The target is a bacterial cupin domain-containing protein. Its binding site is a largely hydrophobic surface of beta strands, bordered by polar residues and loops.

Target sequence: MADACAFKWFNQTLCQVNGSVVRLGVFEGEYHWHKHDEDDEFFYVMEGTLYIDLEDRVVELLPGQGFVVPRTVVHRTRAPQRTSVLMVENAGIIPTGN

The binder is a 92-residue minibinder that meets this surface with its N-terminal loop and its first and third helices.

Starting sequence: SNMRVYNFKEVGKAFPDDKILRDFAQAAIGVAKILFAQSPDTPEVRRLREEVRKAAEALKKNPNDRKVQENAFAVSLRVVAPLFLEQMRANQ

In silico complex, binder last:
């Protein structure tokens, strides 16, 4: 599975409009559990499959699907294969959580 | 908010706050415009550009109309994904 290690965790801001930013993430693997006390976070899958693990369930996102993790909700993202995700969120969000 | 999966036509419904949805729709439009500037001038790209242009004009004319916001967000996201993936492959 050499290709599983070929793609790094990537997150880049593409633009900002007022207080919101659009970011590109390319993920493979599992992120840590976290929450954002003051920020909602929208995920939209462009290619691949993203799992959003919540305390009580798992949300699966296929290409063309979106989901909002509301502020204060503990979650982690998980991509067993390389997954390209577009994100929309507050410009001041702390990516690792707070 | 509704913690459910939204298909592309309904993705704007994930944002119950109209001001937040308007901001996100404007952001998605902005990204689409950048990608169009970097895309080949093909009939498909011209069609997609026109769809986003119409949605952006509608949003400019009626920035607080929830249905206009939802359409602008959904249309722009539907366009961004394929154009962005093509740009990533070209830059790899």
């Amino acid at each position: 599975m050499a290709d599983a290690c070929a793609f790094k965790w990537f997150n880049q801001t593409l633009c900002q409009v007022n207080g919101s930013v659009v970011r590109l993430g390319v993920f493979e693997g599992e992120y840590h559990w976290h929450k954002h006390d003051e920020d909602d976070e929208f995920f939209y899958v462009m290619e691949g499959t993203l799992y959003i693990d919540l305390e009580d369930r798992v949300v699966e996102l296929l290409p063309g699907q979106g989901f909002v993790v509301p502020r204060t909700v503990v979650h982690r993202t998980r991509a067993p294969q390389r997954t390209s995700v577009l994100m929309v969120e507050n410009a001041g969000i702390i990516p690792t959580g707070n | 908010s509704n913690m459910r999966v939204y298909n592309f036509k309904e993705v704007g419904k994930a944002f119950p706050d109209d001001k937040i949805l308007r901001d996100f729709a404007q952001a998605a439009i902005g990204v689409a415009k950048i990608l169009f500037a970097q895309s080949p001038d093909t009939p498909e790209v011209r069609r997609l550009r026109e769809e986003v242009r119409k949605a952006a004009e509608a949003l400019k004319k009626n920035p607080n109309d929830r249905k206009v916001q939802e359409n602008a967000f959904a249309v722009s996201l539907r366009v961004v994904a394929p154009l962005f993936l093509e740009q990533m492959r070209a830059n790899q």

All structures and binding effects described here are computed predictions, not measurements. Each step makes one edit to the current lead, initially the starting design.

## Step 1: Met3 to Trp

Binder Met3, in the N-terminal loop, rests against target Phe67 and Pro70 and has a backbone hydrogen bond with Arg57. The binder bearing Trp is predicted to stick less well than the current lead. No reliable pose emerges, but the rigid indole may not fit where flexible methionine does.

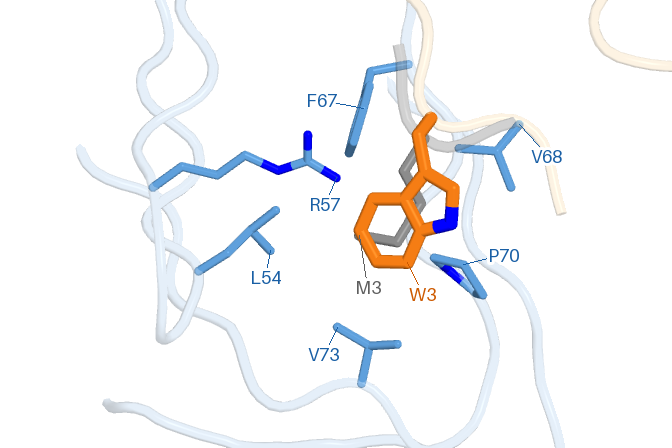
Met3 to Trp, with the old side chain gray, the new one orange, and target residues including Arg57, Phe67 and Pro70 blue. Here and below, any dashes link polar atoms that lie close in one sampled model; the text follows the consensus of the predictions, so the two can differ.

## Step 2: Leu77 to Phe

Binder Leu77, in helix 3, sits against target Phe42, Tyr44 and Leu86. With Phe here, affinity is expected to decrease. The variant's placement is uncertain. Both residues are hydrophobic, so size or shape is the likely problem.

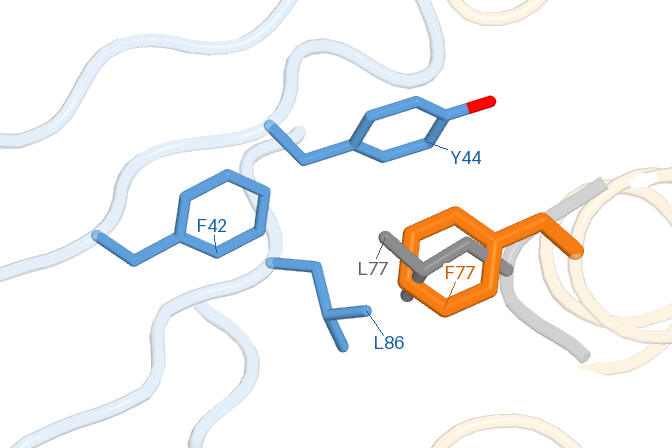
Leu77 to Phe beside target Phe42, Tyr44 and Leu86.

## Step 3: Ala14 to Gln

Ala14, in the binder's loop, touches target Val68. Following the edit to Gln, the modelled complex shows greatly impaired binding. Its contacts cannot be assigned with confidence, though a long polar side chain plausibly suits this nonpolar spot poorly.

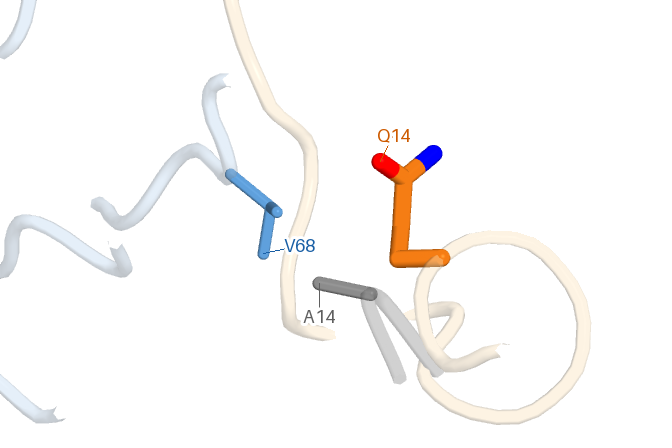
Ala14 to Gln near target Val68, with the variant laid onto the earlier pose.

## Step 4: Phe15 to Val

Phe15, also in the binder's loop, covers target Phe42 and Val68. The computed call on Val is unfavorable. There is no dependable pose, but valine probably lacks the reach to span both residues as the ring does.

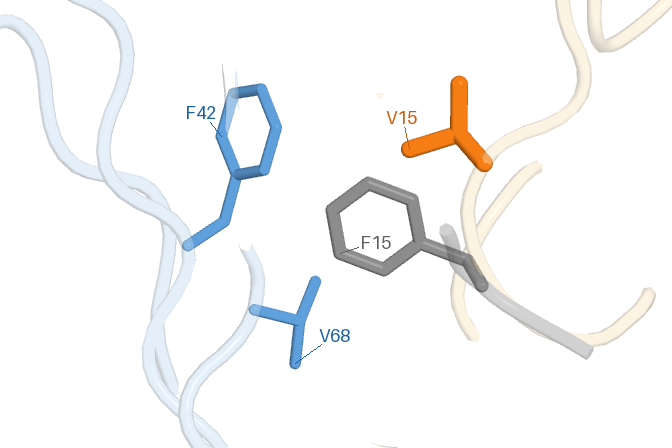
Phe15 to Val near target Phe42 and Val68, with the variant laid onto the earlier pose.

## Step 5: Ala27 to Leu

Binder Ala27, which meets target Val17 from helix 1, is changed to Leu. The predicted grip on the target is thereby much loosened. The complex takes no clear arrangement. The larger side chain may hold the helix away from the strands.

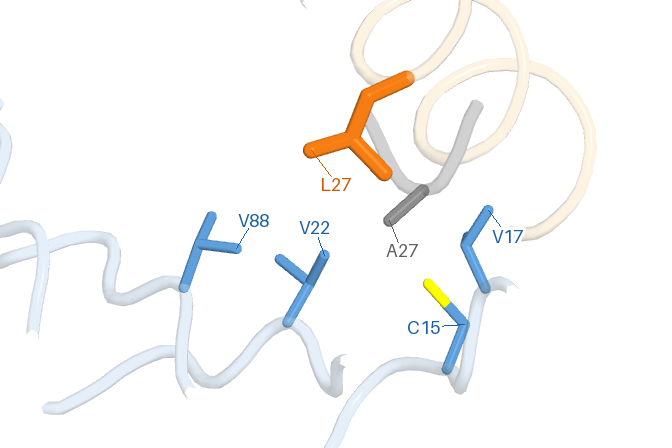
Ala27 to Leu among target Cys15, Val17, Val22 and Val88.

## Step 6: Val5 to Tyr

Val5, in the binder's loop, lies against target Leu61 and Gln65. Predicted binding change for Tyr: a large decrease. The new contacts are unresolved, but a bulky ring could displace the neighboring backbone, which hydrogen-bonds to the target.

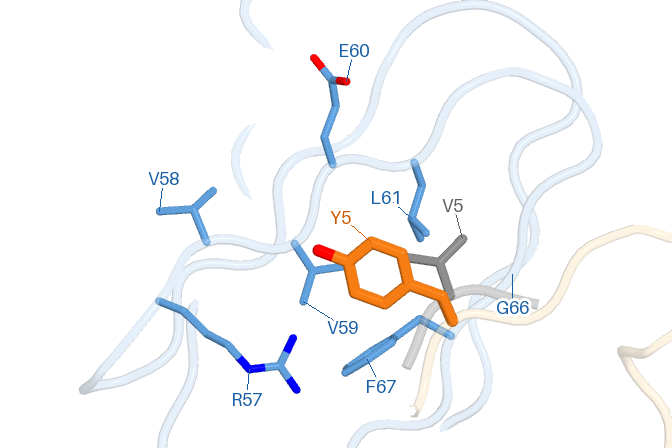
Val5 to Tyr near target Val59, Leu61, Gly66 and Phe67.

## Step 7: Phe24 to Ile

Binder Phe24, in helix 1, contacts target Ser20 and Val88. The binder bearing Ile is predicted to hold on less well than the current lead. No trustworthy pose results. A beta-branched side chain may be a poor substitute for a flat ring here.

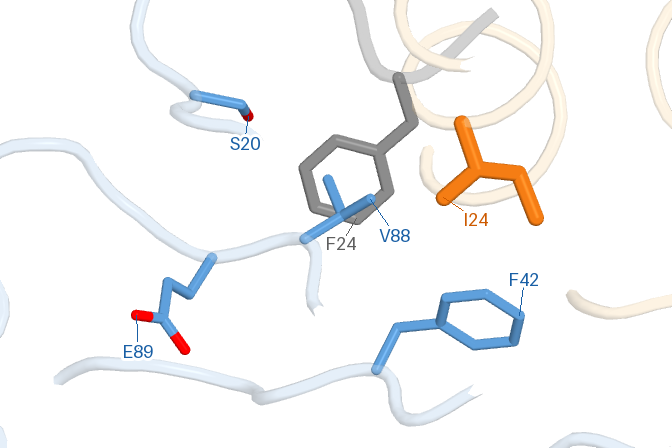
Phe24 to Ile beside target Ser20, Phe42, Val88 and Glu89.

## Step 8: Ser1 to Met

Ser1, at the binder's N-terminus, has no lasting contact with the target. With Met in its place, affinity is expected to stay about the same. Methionine finds no stable partner either, which likely explains the indifference. The edit is not kept.

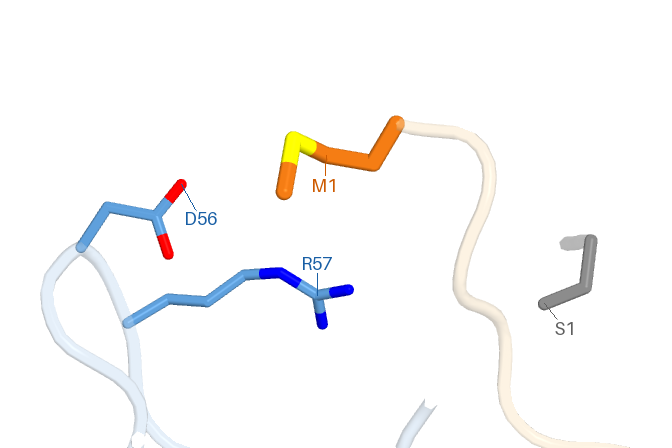
Ser1 to Met near target Asp56 and Arg57, with the old binder laid onto the new pose.

## Step 9: Tyr6 to Met

Tyr6, in the binder's loop, hydrogen-bonds backbone to backbone with target Gly66. Following the edit to Met, the complex shows impaired predicted binding. The pose is uncertain, and the old contact does not explain the loss, since methionine offers the same backbone.

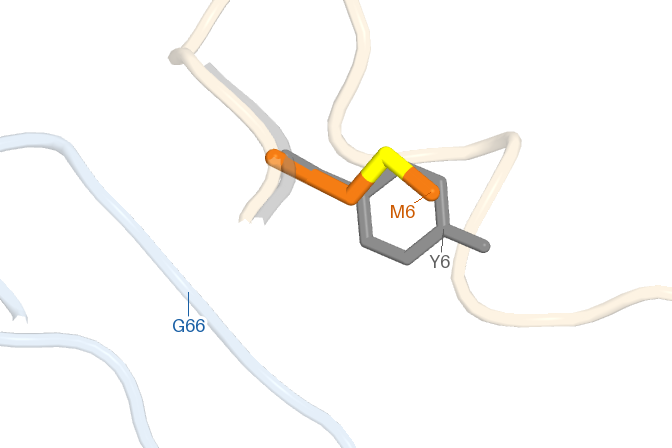
Tyr6 to Met beside target Gly66.

## Step 10: Val31 to Ala

Binder Val31, in helix 1, presses on target Leu14, Cys15 and Val22. The computed verdict on Ala is strongly favorable, and this variant becomes the current lead. Ala31 still touches target Leu14 and Val22. Binder Ile34 now reaches target Leu14 and Cys15, and binder Leu35 also meets Leu14. The smaller side chain seems to let the next helical turn settle onto the target.

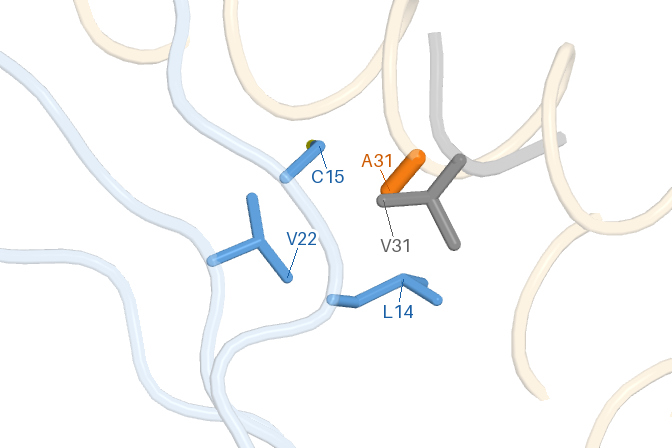
Val31 to Ala beside target Leu14, Cys15 and Val22.

## Step 11: Ala14 to Phe

In the current lead, binder Ala14 only grazes target Val68. It is replaced by Phe, and the predicted grip is greatly loosened. No reliable pose is available. Since polar Gln and nonpolar Phe both fare badly, limited room is a likelier cause than polarity.

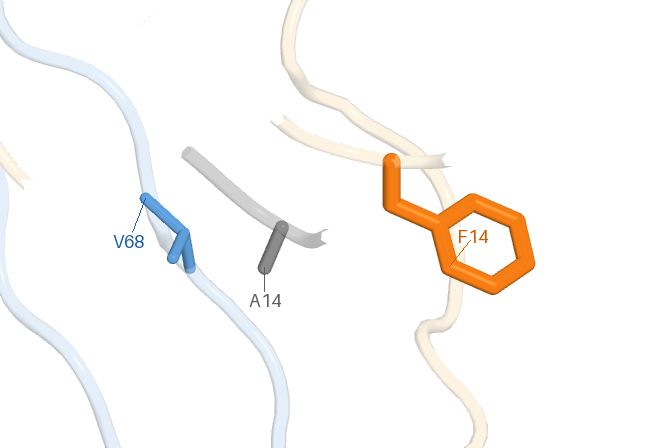
Ala14 to Phe near target Val68, with the variant laid onto the earlier pose.

## Step 12: Phe24 to His

Binder Phe24 now contacts target Ser20, Val88 and Glu89. The binder bearing His is predicted to stick far better, and it becomes the current lead, retaining Ala31. His24 stays against target Val88 and Glu89 and adds both side-chain and backbone hydrogen bonding with Ser20. Imidazole apparently preserves the flat shape while offering polar atoms to a partly polar patch.

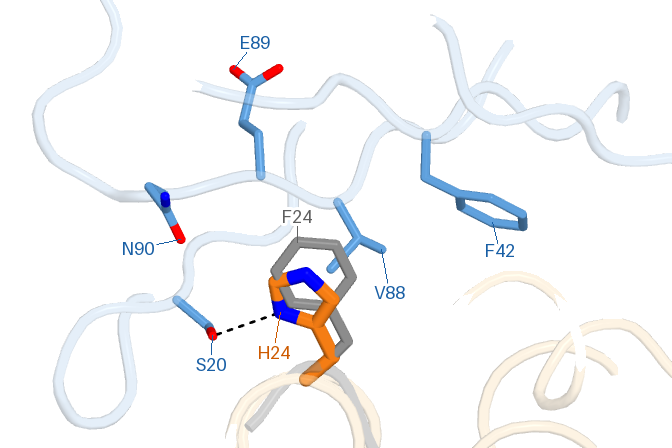
Phe24 to His near target Ser20, Val88 and Glu89.

## Step 13: Asn7 to Leu

Asn7, in the binder's loop, hydrogen-bonds to target Gln65. With Leu here, affinity is expected to fall. Leu7 merely leans on Gln65, while binder His24 gains packing against target Ser20. The added packing probably fails to make up for removing the polar amide.

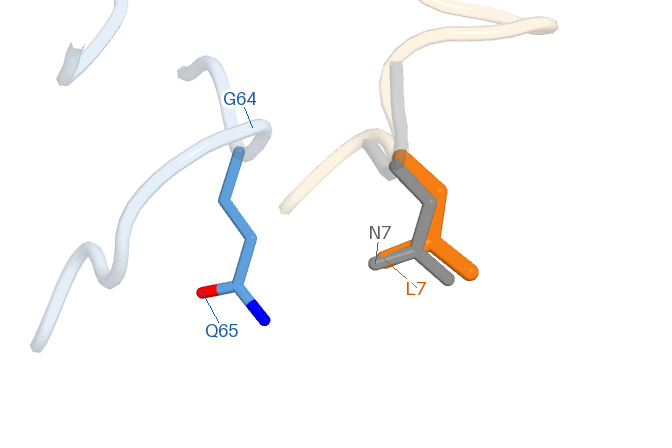
Asn7 to Leu beside target Gly64 and Gln65.

## Step 14: His24 to Ile

Binder His24 hydrogen-bonds with target Ser20 and touches Val88 and Glu89. Following the edit to Ile, modelled binding is severely impaired. Ile24 contacts target Phe42 instead. Among other shifts, binder Asn7 loses its bond to target Gln65, and binder Phe8 replaces Val11 against target Phe42. Isoleucine has neither a ring nor polar side-chain atoms, which may explain why it trails both Phe and His.

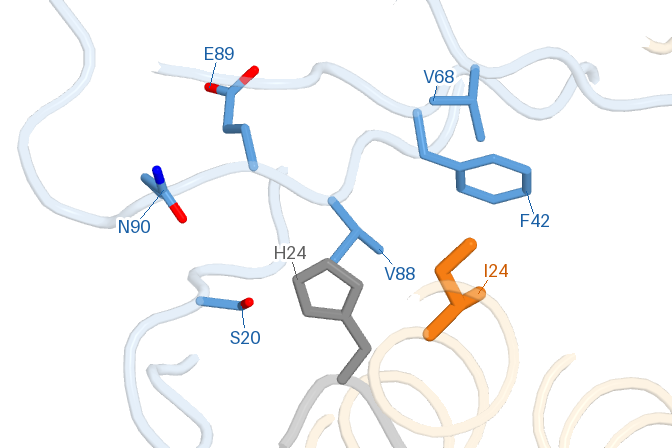
His24 to Ile among target Ser20, Phe42, Val88 and Glu89.

## Step 15: Phe84 to Val

Binder Phe84, in helix 3, spreads across target Phe10, Leu24, Val26 and Met46. The computed call on Val is favorable, so it joins Ala31 and His24 in the current lead. Val84 keeps target Leu24 and Met46, and binder Met88 gains contact with Leu24. However, binder Asn7, Ala27 and Ala31 lose their respective contacts with target Gln65, Val17 and Leu14. The helix may sit more comfortably, but the contacts alone do not explain the gain.

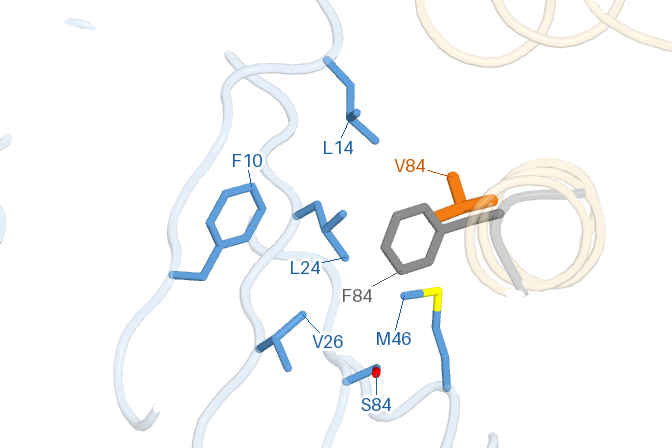
Phe84 to Val near target Phe10, Leu24, Val26 and Met46.

## Step 16: Phe8 to Leu

Phe8, in the binder's loop, touches target Tyr44 and Gly64 and pairs its backbone with that of Gly64. Changing it to Leu leaves the predicted grip about as it was. Leu8 retains the backbone bond and the Tyr44 contact, probably the parts that matter, and binder Ala27 regains target Val17. The edit is not kept.

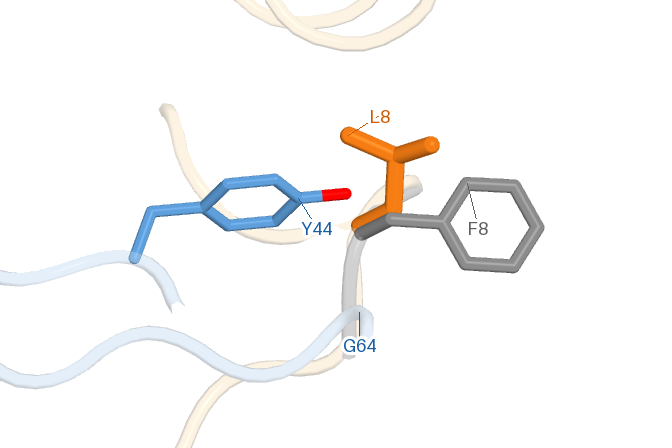
Phe8 to Leu beside target Tyr44 and Gly64.

## Step 17: Ala81 to Asp

Binder Ala81, in helix 3, rests on target Met46. Predicted binding change for Asp: a decrease. Asp81 keeps that contact and hydrogen-bonds to target Ser84. Binder Asn7 and Asp23 also gain hydrogen bonds, while binder His24, Ile34 and Val80 lose packing. That loss, together with the cost of stripping water from a carboxylate beside methionine, likely outweighs the new bonds.

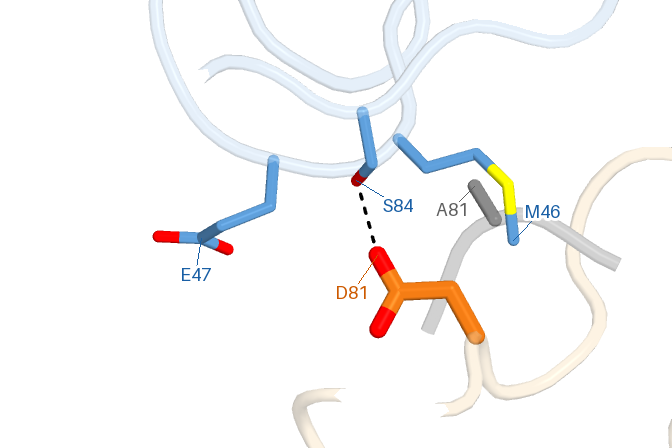
Ala81 to Asp near target Met46, Glu47 and Ser84, with the old binder laid onto the new pose.

## Final design and target preferences

The best design carries Val31 to Ala, Phe24 to His and Phe84 to Val. It has a confidently modelled interface and ranks far above the start in predicted binding.

Final sequence: SNMRVYNFKEVGKAFPDDKILRDHAQAAIGAAKILFAQSPDTPEVRRLREEVRKAAEALKKNPNDRKVQENAFAVSLRVVAPLVLEQMRANQ

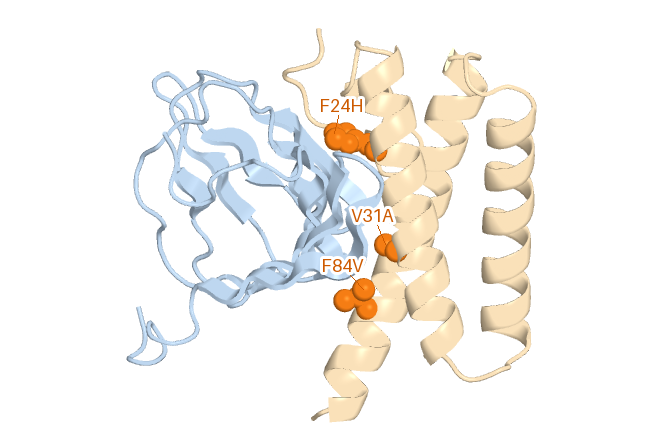
The final complex, with the target pale blue, the binder pale orange, and side chains that differ from the start as orange spheres.

In the binder's loop, the predictions favor backbone pairing from positions 6 and 8 to target Gly66 and Gly64, supported by hydrophobic Met3, Val5 and Phe15. They prefer Tyr to Met at 6 and Asn to Leu at 7, accept Phe or Leu at 8, and favor keeping Ala14 small.

In helix 1, they favor alanine at 27 and 31 and a polar ring, His24, beside target Ser20. In helix 3, they favor compact nonpolar residues: Leu77 against target Phe42, Tyr44 and Leu86, and Ala81 and Val84 around target Met46. Binder Arg89 forms a salt bridge with target Glu47, though no step tests it.

The predictions argue against extra bulk at binder positions 3, 5, 14, 27 and 77, branched aliphatic replacements for the rings at 15 and 24, and a negative charge at 81. Overall, they reward a close fit more than a large side chain.